Changing a nanobody against a GNAT acetyltransferase

The target is a GNAT superfamily N-acetyltransferase from Deinococcales.

Target sequence: MTLLRRASPSDAGLIADLIRRAWAGTVAPESGGHRMTAAKILSRMQRGGGGLILEVAGEPAGSLHWSALEDDPQVWEVMGVGVLPAYRGRDLSARLLGAVEEAARAAGVRELRLAVRRDSTTARLVALYERGGYGLAPQLSYSHANPLTEPPVVLHKPLSQQVKL

Starting nanobody, numbered sequentially along the chain: QVQLQESGGGLVQAGGSLRLSCAASGRTSSLDRMGWFRQAPGKEREFVAAIRLSDGSTNYADSVKGRFTISRDNAKNTVYLQMNSLKPEDTAVYYCAAAYDAAIDEDDIYWGQGTQVTVSS

Predicted structure:
């Protein structure tokens, strides 16, 4: 049985742990994902943001979190989308993405954004998000981008079709 | 897992030059991006320059273009920042920074301890 729940502030450590475990083996053992901390997740979630945790048979299996943009709180940046390797192949990422979209619509958000790394996996990840209704947005930037590396590919999903006056 | 050690900071008159060094040690085998950030008192840390170690390509903040040059010595796992035509507004703590190639998030950056650069008018 799968359960999708909104994260509380006390879940920040769990989300950081899920990120570290989902990224295991993609870079050096103690790089990026290993260094994600509860404090960083909490800070992101508390700036107009939140998180979702997906559980399978009572076990945490995946998560995502988001922040509202500082200069435009009706835009959310979705981050840390991941499912632990043991639970992949069940469309659980699509469920997480659908749930954050429902939360965004309920909050009056007009746009979701996310970023994808530029490497041999880029085309596969872009296709995954495009199936979820995201589109390439090369004019946009990721607000937490690492300036030492190539800017990530930004995708966005508008949640309304026009600006009202 | 990767350690970064800066050196070469100090006091210099406006118009002068300094050369900063940053040596990487520890787990360096897939480390491909190095660079420099700076933080002036009361300001946020800002990007200065980056270099890709595999091909030497560089990137600079607009405020330092033409005055600062980043370079590498891959045999020593070291990068350098040559700072020419220094201005009082260049006064800051300069931090060496490093990342693995696929690390898109600023939270994936490894930081040095910083070295003070002070430019007097």
């Amino acid at each position: 049985m799968t359960l999708l729940r909104r994260a509380s502030p006390s879940d920040a450590g769990l989300i950081a742990d899920l990120i570290r475990r989902a990224w295991a083996g993609t870079v050096a053992p103690e790089s990026g994902g290993h260094r994600m901390t509860a404090a960083k997740i909490l800070s992101r979630m508390q700036r107009g943001g939140g998180g979702l945790i997906l559980e399978v048979a009572g076990e945490p299996a995946g998560s995502l979190h988001w922040s509202a943009l500082e200069d435009d709180p009706q835009v959310w940046e979705v981050m840390g989308v991941g499912v632990l390797p043991a639970y992949r192949g069940r469309d659980l990422s699509a469920r997480l993405l659908g749930a954050v979209e429902e939360a965004a619509r309920a909050a009056g958000v007009r746009e979701l954004r996310l970023a994808v790394r530029r490497d041999s996996t880029t085309a596969r990840l872009v296709a995954l998000y495009e199936r979820g209704g995201y589109g390439l947005a090369p004019q946009l930037s990721y607000s937490h981008a690492n300036p030492l590396t190539e800017p990530p590919v930004v995708l966005h999903k508008p949640l309304s079709q026009q600006v009202k006056l | 897992q990767v350690q970064l050690q800066e050196s070469g900071g100090g006091l210099v008159q406006a118009g002068g030059s300094l050369r900063l060094s940053c040596a990487a040690s520890g787990r360096t085998s897939s480390l491909d991006r190095m660079g420099w950030f700076r933080q002036a008192p009361g300001k946020e840390r800002e990007f200065v320059a980056a270099i890709r170690l595999s091909d030497g390509s560089t990137n600079y903040a607009d405020s330092v273009k033409g005055r600062f040059t980043i370079s590498r010595d891959n045999a020593k796992n070291t990068v350098y920042l040559q700072m020419n035509s220094l201005k009082p507004e260049d006064t800051a703590v300069y931090y060496c920074a490093a990342a693995y190639d696929a690390a898109i998030d600023e939270d994936d950056i490894y930081w040095g301890q910083g070295t003070q650069v002070t430019v007097s008018s």

All structures and binding outcomes here are computed predictions, not laboratory measurements.

Does A103S strengthen the binder's hold on the target? No, predicted binding gets weaker, so the starting design remains the parent sequence, the best so far. In the binder's CDR3 loop, alanine and serine both make backbone hydrogen bonds to target N146 and T149. Elsewhere, binder S30 gains a hydrogen bond to target E30, while binder R27 leaves target P29. These shifts do not clearly explain the loss.

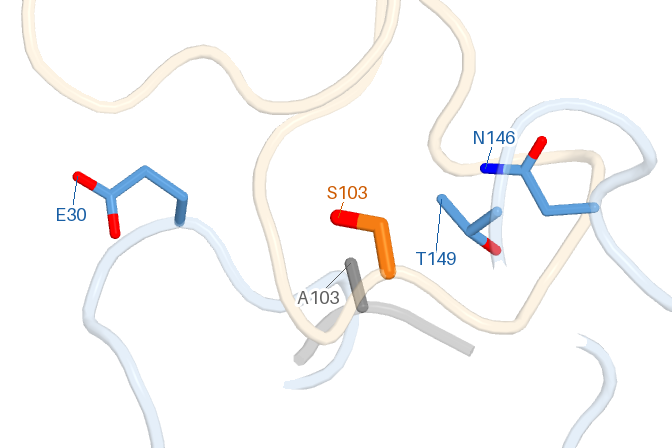
A103S with target E30, N146 and T149, showing the old side chain in gray, the new one in orange and target residues in blue. Only one of the repeated predictions is pictured each time, with dashes for its possible hydrogen bonds; a bond that most other predictions lack is treated as absent in the text.

Does G35L make this binder stickier? No, it is predicted to be less sticky and is dropped. The CDR1 glycine grazes target L148, whereas the leucine grazes target P147, with the binder docked differently. The original arrangement may lack room for a leucine here.

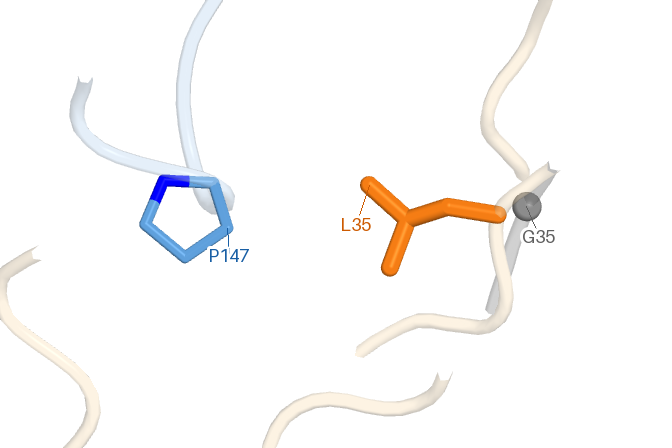
G35L beside target P147, with the old binder laid onto the new pose.

What is the call on Y100R with I104Y: keep, cut or indifferent? Cut; modelled binding worsens. In CDR3, Y100 rests against target A28, while the arginine meets target E30. Y104 retains the isoleucine's contacts with target A115, R117, N146 and P152 and adds target Y142. Among other losses, binder A50 comes away from target L148. Neither change can be blamed alone.

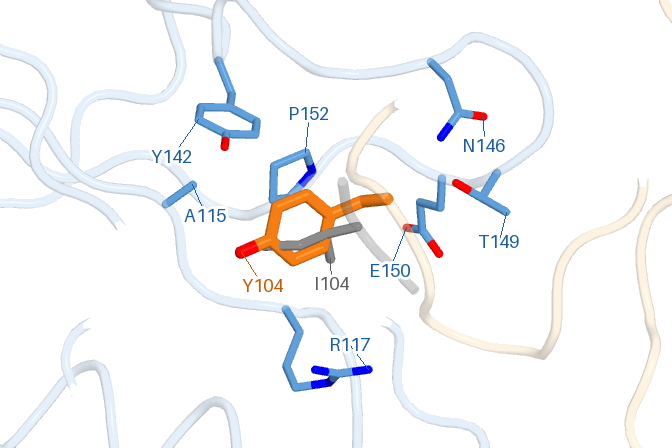
I104Y among target A115, R117, Y142, N146 and P152.

True or false: D105S boosts the binder's predicted affinity. False; it falls sharply, and the parent sequence stays. This CDR3 aspartate forms a salt bridge with target R44 and a hydrogen bond to target Y142. With serine, the binder cannot be placed reliably. Serine is shorter and uncharged, so the change probably removes an important anchor.

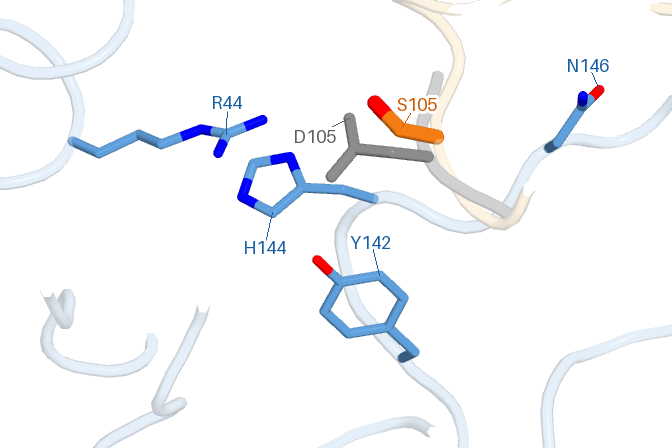
D105S with target R44, Y142, H144 and N146.

Should the A98Y variant be expected to bind worse than the parent sequence? No, it is predicted to bind better and becomes the new parent sequence. At this position near the base of CDR3, both residues only brush target L148. Binder D105 gains a backbone hydrogen bond to target N146, while binder D107 and D108 lose theirs to target R35. The ring may help shape the loop, but the contacts offer no clear explanation.

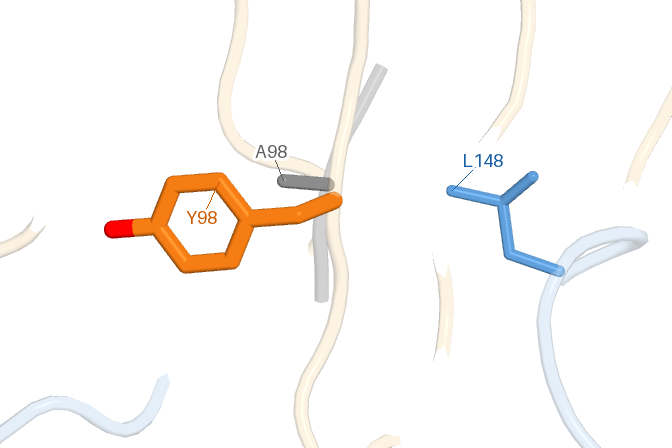
A98Y beside target L148.

Does A99F tighten the binder's grip? No, computed binding gets far weaker, and the alanine stays. A99, in CDR3, lies against target L148, and the phenylalanine variant has no dependable bound arrangement. Both side chains are hydrophobic, so size is the likely problem: a ring may crowd the space that the target's leucine occupies.

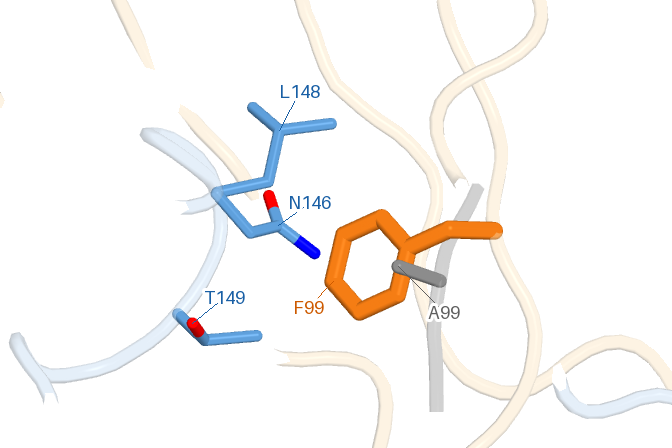
A99F with target N146, L148 and T149.

Does A102G make the binder any stickier? No, it is modelled as about equally sticky, so the parent sequence is unchanged. The CDR3 alanine only skims target R117 and D119, and glycine skims target W23 and R117, suggesting that the methyl group contributes little here. Binder R52 gains a salt bridge with target E150, without evident benefit.

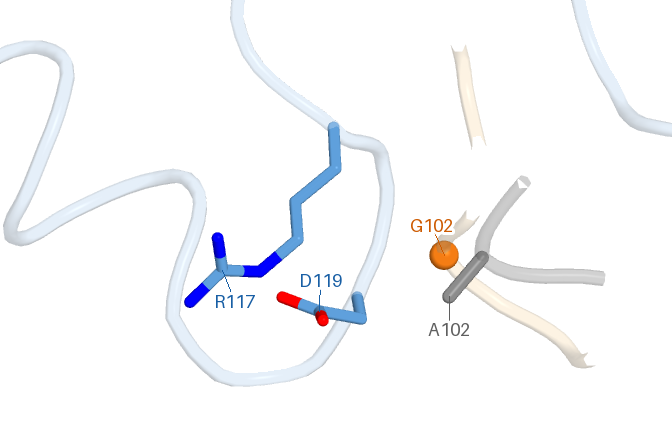
A102G near target R117 and D119.

Keep, cut or indifferent: how does D101Y with I104Y fare? Keep; predicted binding improves, and both changes join A98Y in the parent sequence. In CDR3, D101 hardly reaches target T149, whereas Y101 lies against target D119, an acidic neighbour that may suit a neutral ring better than another acid. Y104 preserves the isoleucine's contacts, adds packing against target Y142 and hydrogen bonds to the backbone of target A115. Binder E106 also gains a salt bridge with target R44. I104Y has now appeared in both a losing and a winning pair, so its own contribution is unresolved.

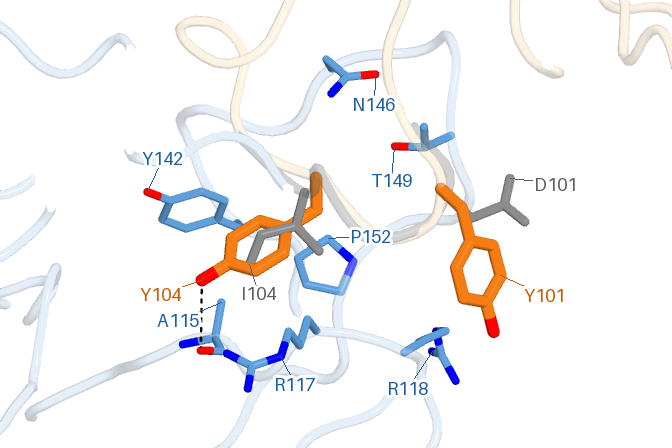
D101Y and I104Y with target A115, R117, R118, Y142, N146 and P152.

True or false: A103L with D105I raises affinity. False; predicted affinity drops steeply, and both are discarded. The parent sequence uses the A103 backbone to bond to target N146 and T149, and D105 to engage target R44, Y142 and N146. The variant has no trustworthy placement. Losing the aspartate's charge is a plausible cause, as with D105S, though the leucine's bulk may also matter.

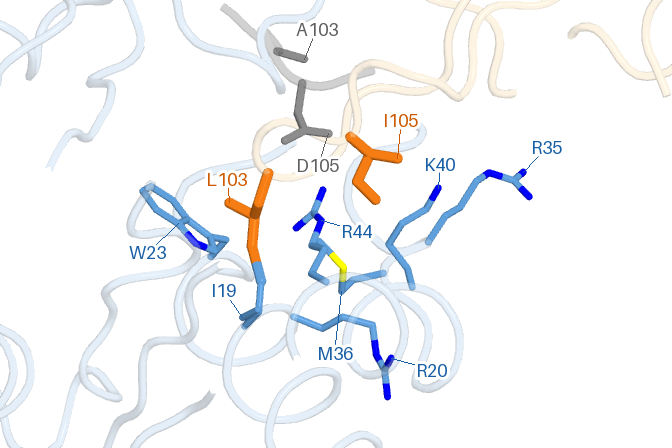
A103L and D105I with target W23, R35, M36, K40 and R44.

Would the Y100T variant bind worse than the parent sequence? Yes, it is predicted to bind far worse, so Y100 stays. The tyrosine now leans on target E30, and with threonine the binder's position becomes uncertain. Threonine keeps a hydroxyl but lacks the ring's reach and broad surface, which may be needed to meet the target or support CDR3.

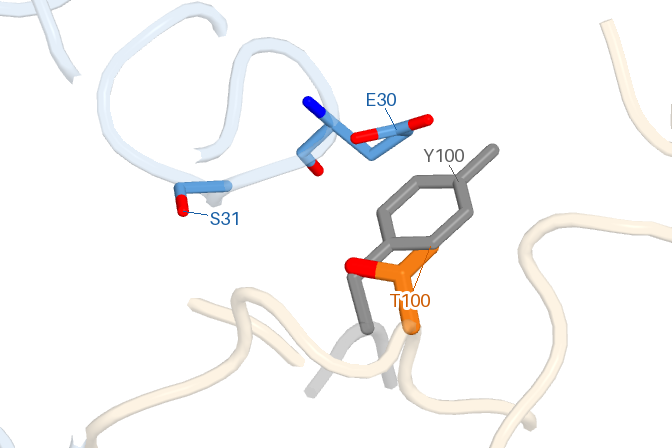
Y100T near target E30 and S31, with the variant laid onto the earlier design's pose.

Do A103S and Y104L together strengthen the binder's hold? No, modelled binding is much weaker, and neither is kept. S103 retains the backbone hydrogen bond to target T149 but loses the one to target N146. L104 still meets target R117, Y142, N146 and P152, but gives up both the packing and the hydrogen bond at target A115, as might be expected of a shorter side chain with no hydroxyl. The salt bridge from binder E106 to target R44 also disappears. Since A103S alone is unfavorable in the first step, the leucine may not be solely responsible.

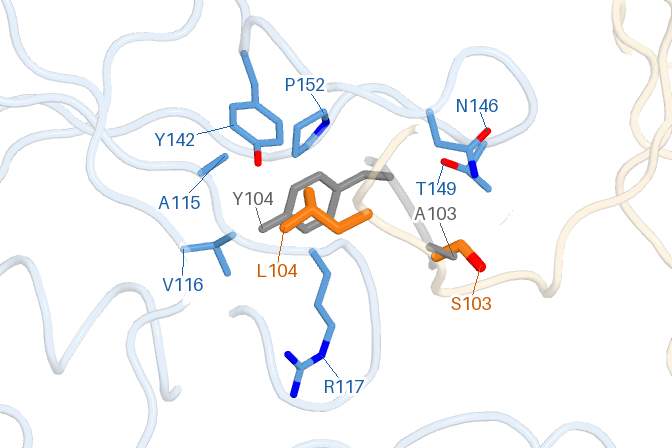
A103S and Y104L among target A115, R117, Y142, N146, T149 and P152.

Is the binder stickier with A50F? No, it is predicted to be far less sticky, and the change is dropped. A50, in CDR2, sits against target L148, and no convincing complex emerges with phenylalanine. This echoes A99F and suggests that the small binder residues around the target's leucine leave a hollow for it to fill.

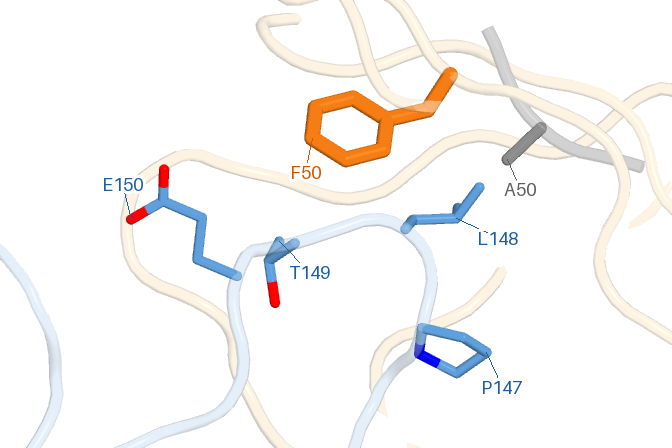
A50F with target P147, L148, T149 and E150.

What is the call on Y100R with A102L: keep, cut or indifferent? Cut; computed binding worsens greatly. R100 contacts target E30 as the tyrosine does, and L102 adds target R117 to the alanine's present contact with target D119. Binder R33 even regains a hydrogen bond to the backbone of target L148. The contacts do not account for the decline, although every variant that replaces Y100 fares worse.

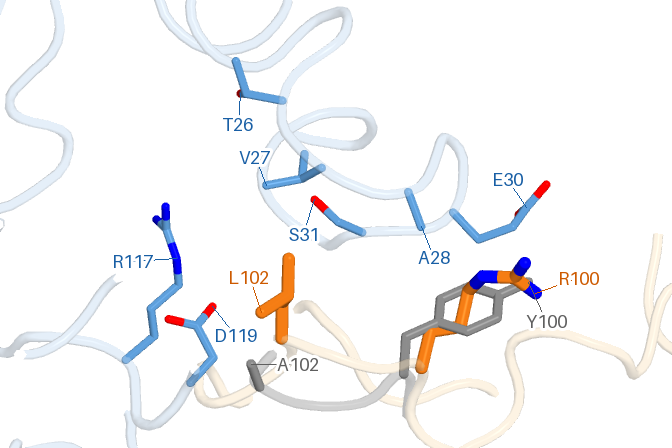
Y100R and A102L with target A28, E30, S31, R117 and D119.

True or false: R33H boosts affinity for the target. True; predicted affinity goes up, and H33 enters the parent sequence. In CDR1, the arginine lies against target L148 and T149. Histidine keeps these contacts and hydrogen bonds to the L148 backbone, a bond that arginine makes in the starting design but lacks going into this step. The compact ring may present its hydrogen bond donor more steadily than a long, flexible side chain. Farther away, binder D105 gains contact with target M36, and binder D107 trades its salt bridge with target R44 for hydrogen bonds to target T37, so the benefit may not be purely local.

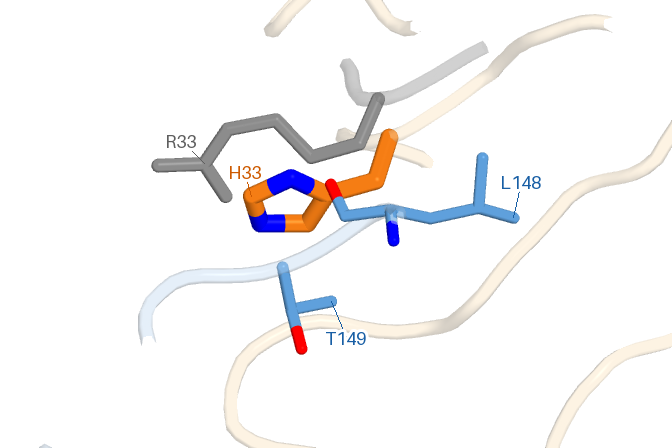
R33H beside target L148 and T149.

Should the Y101I variant be expected to bind worse than the parent sequence? Yes, predicted binding is worse, so the tyrosine stays. Y101 rests on target D119, while isoleucine makes no consistent contact with the target. The shorter, wholly nonpolar side chain probably suits this charged loop less well.

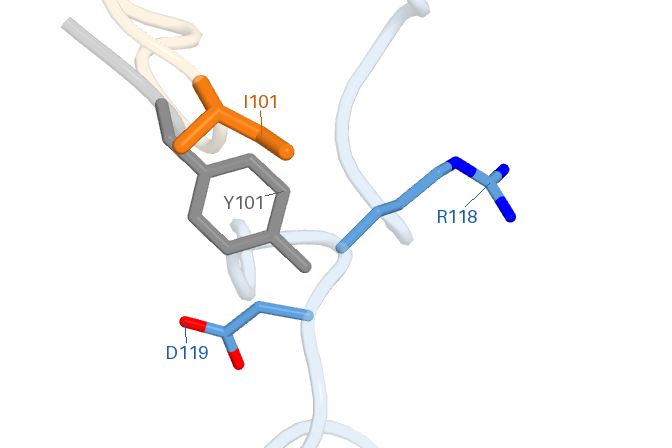
Y101I near target R118 and D119.

The best design carries R33H, A98Y, D101Y and I104Y. It is predicted to bind far better than the starting nanobody, with a confidently modelled interface.

Final sequence: QVQLQESGGGLVQAGGSLRLSCAASGRTSSLDHMGWFRQAPGKEREFVAAIRLSDGSTNYADSVKGRFTISRDNAKNTVYLQMNSLKPEDTAVYYCAYAYYAAYDEDDIYWGQGTQVTVSS

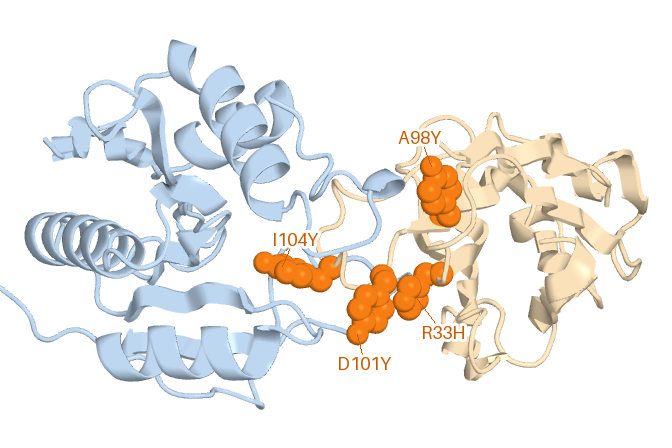
The whole final complex, with the target in pale blue, the binder in pale orange and the side chains that differ from the start as orange spheres.

The predictions favor a binder that cradles target P147 and L148. Binder framework residues F37 and F47, together with I109, supply hydrophobic surface there, while A50 and A99 do better small. At binder position 33, histidine is preferred to arginine and bonds to the target's backbone.

CDR3 carries most of the remaining interface. The backbones of binder A103, Y104 and E106 bond to the target loop running from H144 to T149, and the acidic side chains of binder D105 and E106 pair with target R44. Tyrosine is favored at binder positions 98, 100 and 101, although Y98 makes little direct contact. It also fits at position 104, against target A115, R117, Y142 and P152, but the evidence there comes only from paired changes.

The predictions argue against bulky side chains at binder positions 35, 50 and 99, serine at 103, replacing Y100 and removing the charge of D105. Added contacts alone are a poor guide, since several variants gain them and are still predicted to bind worse.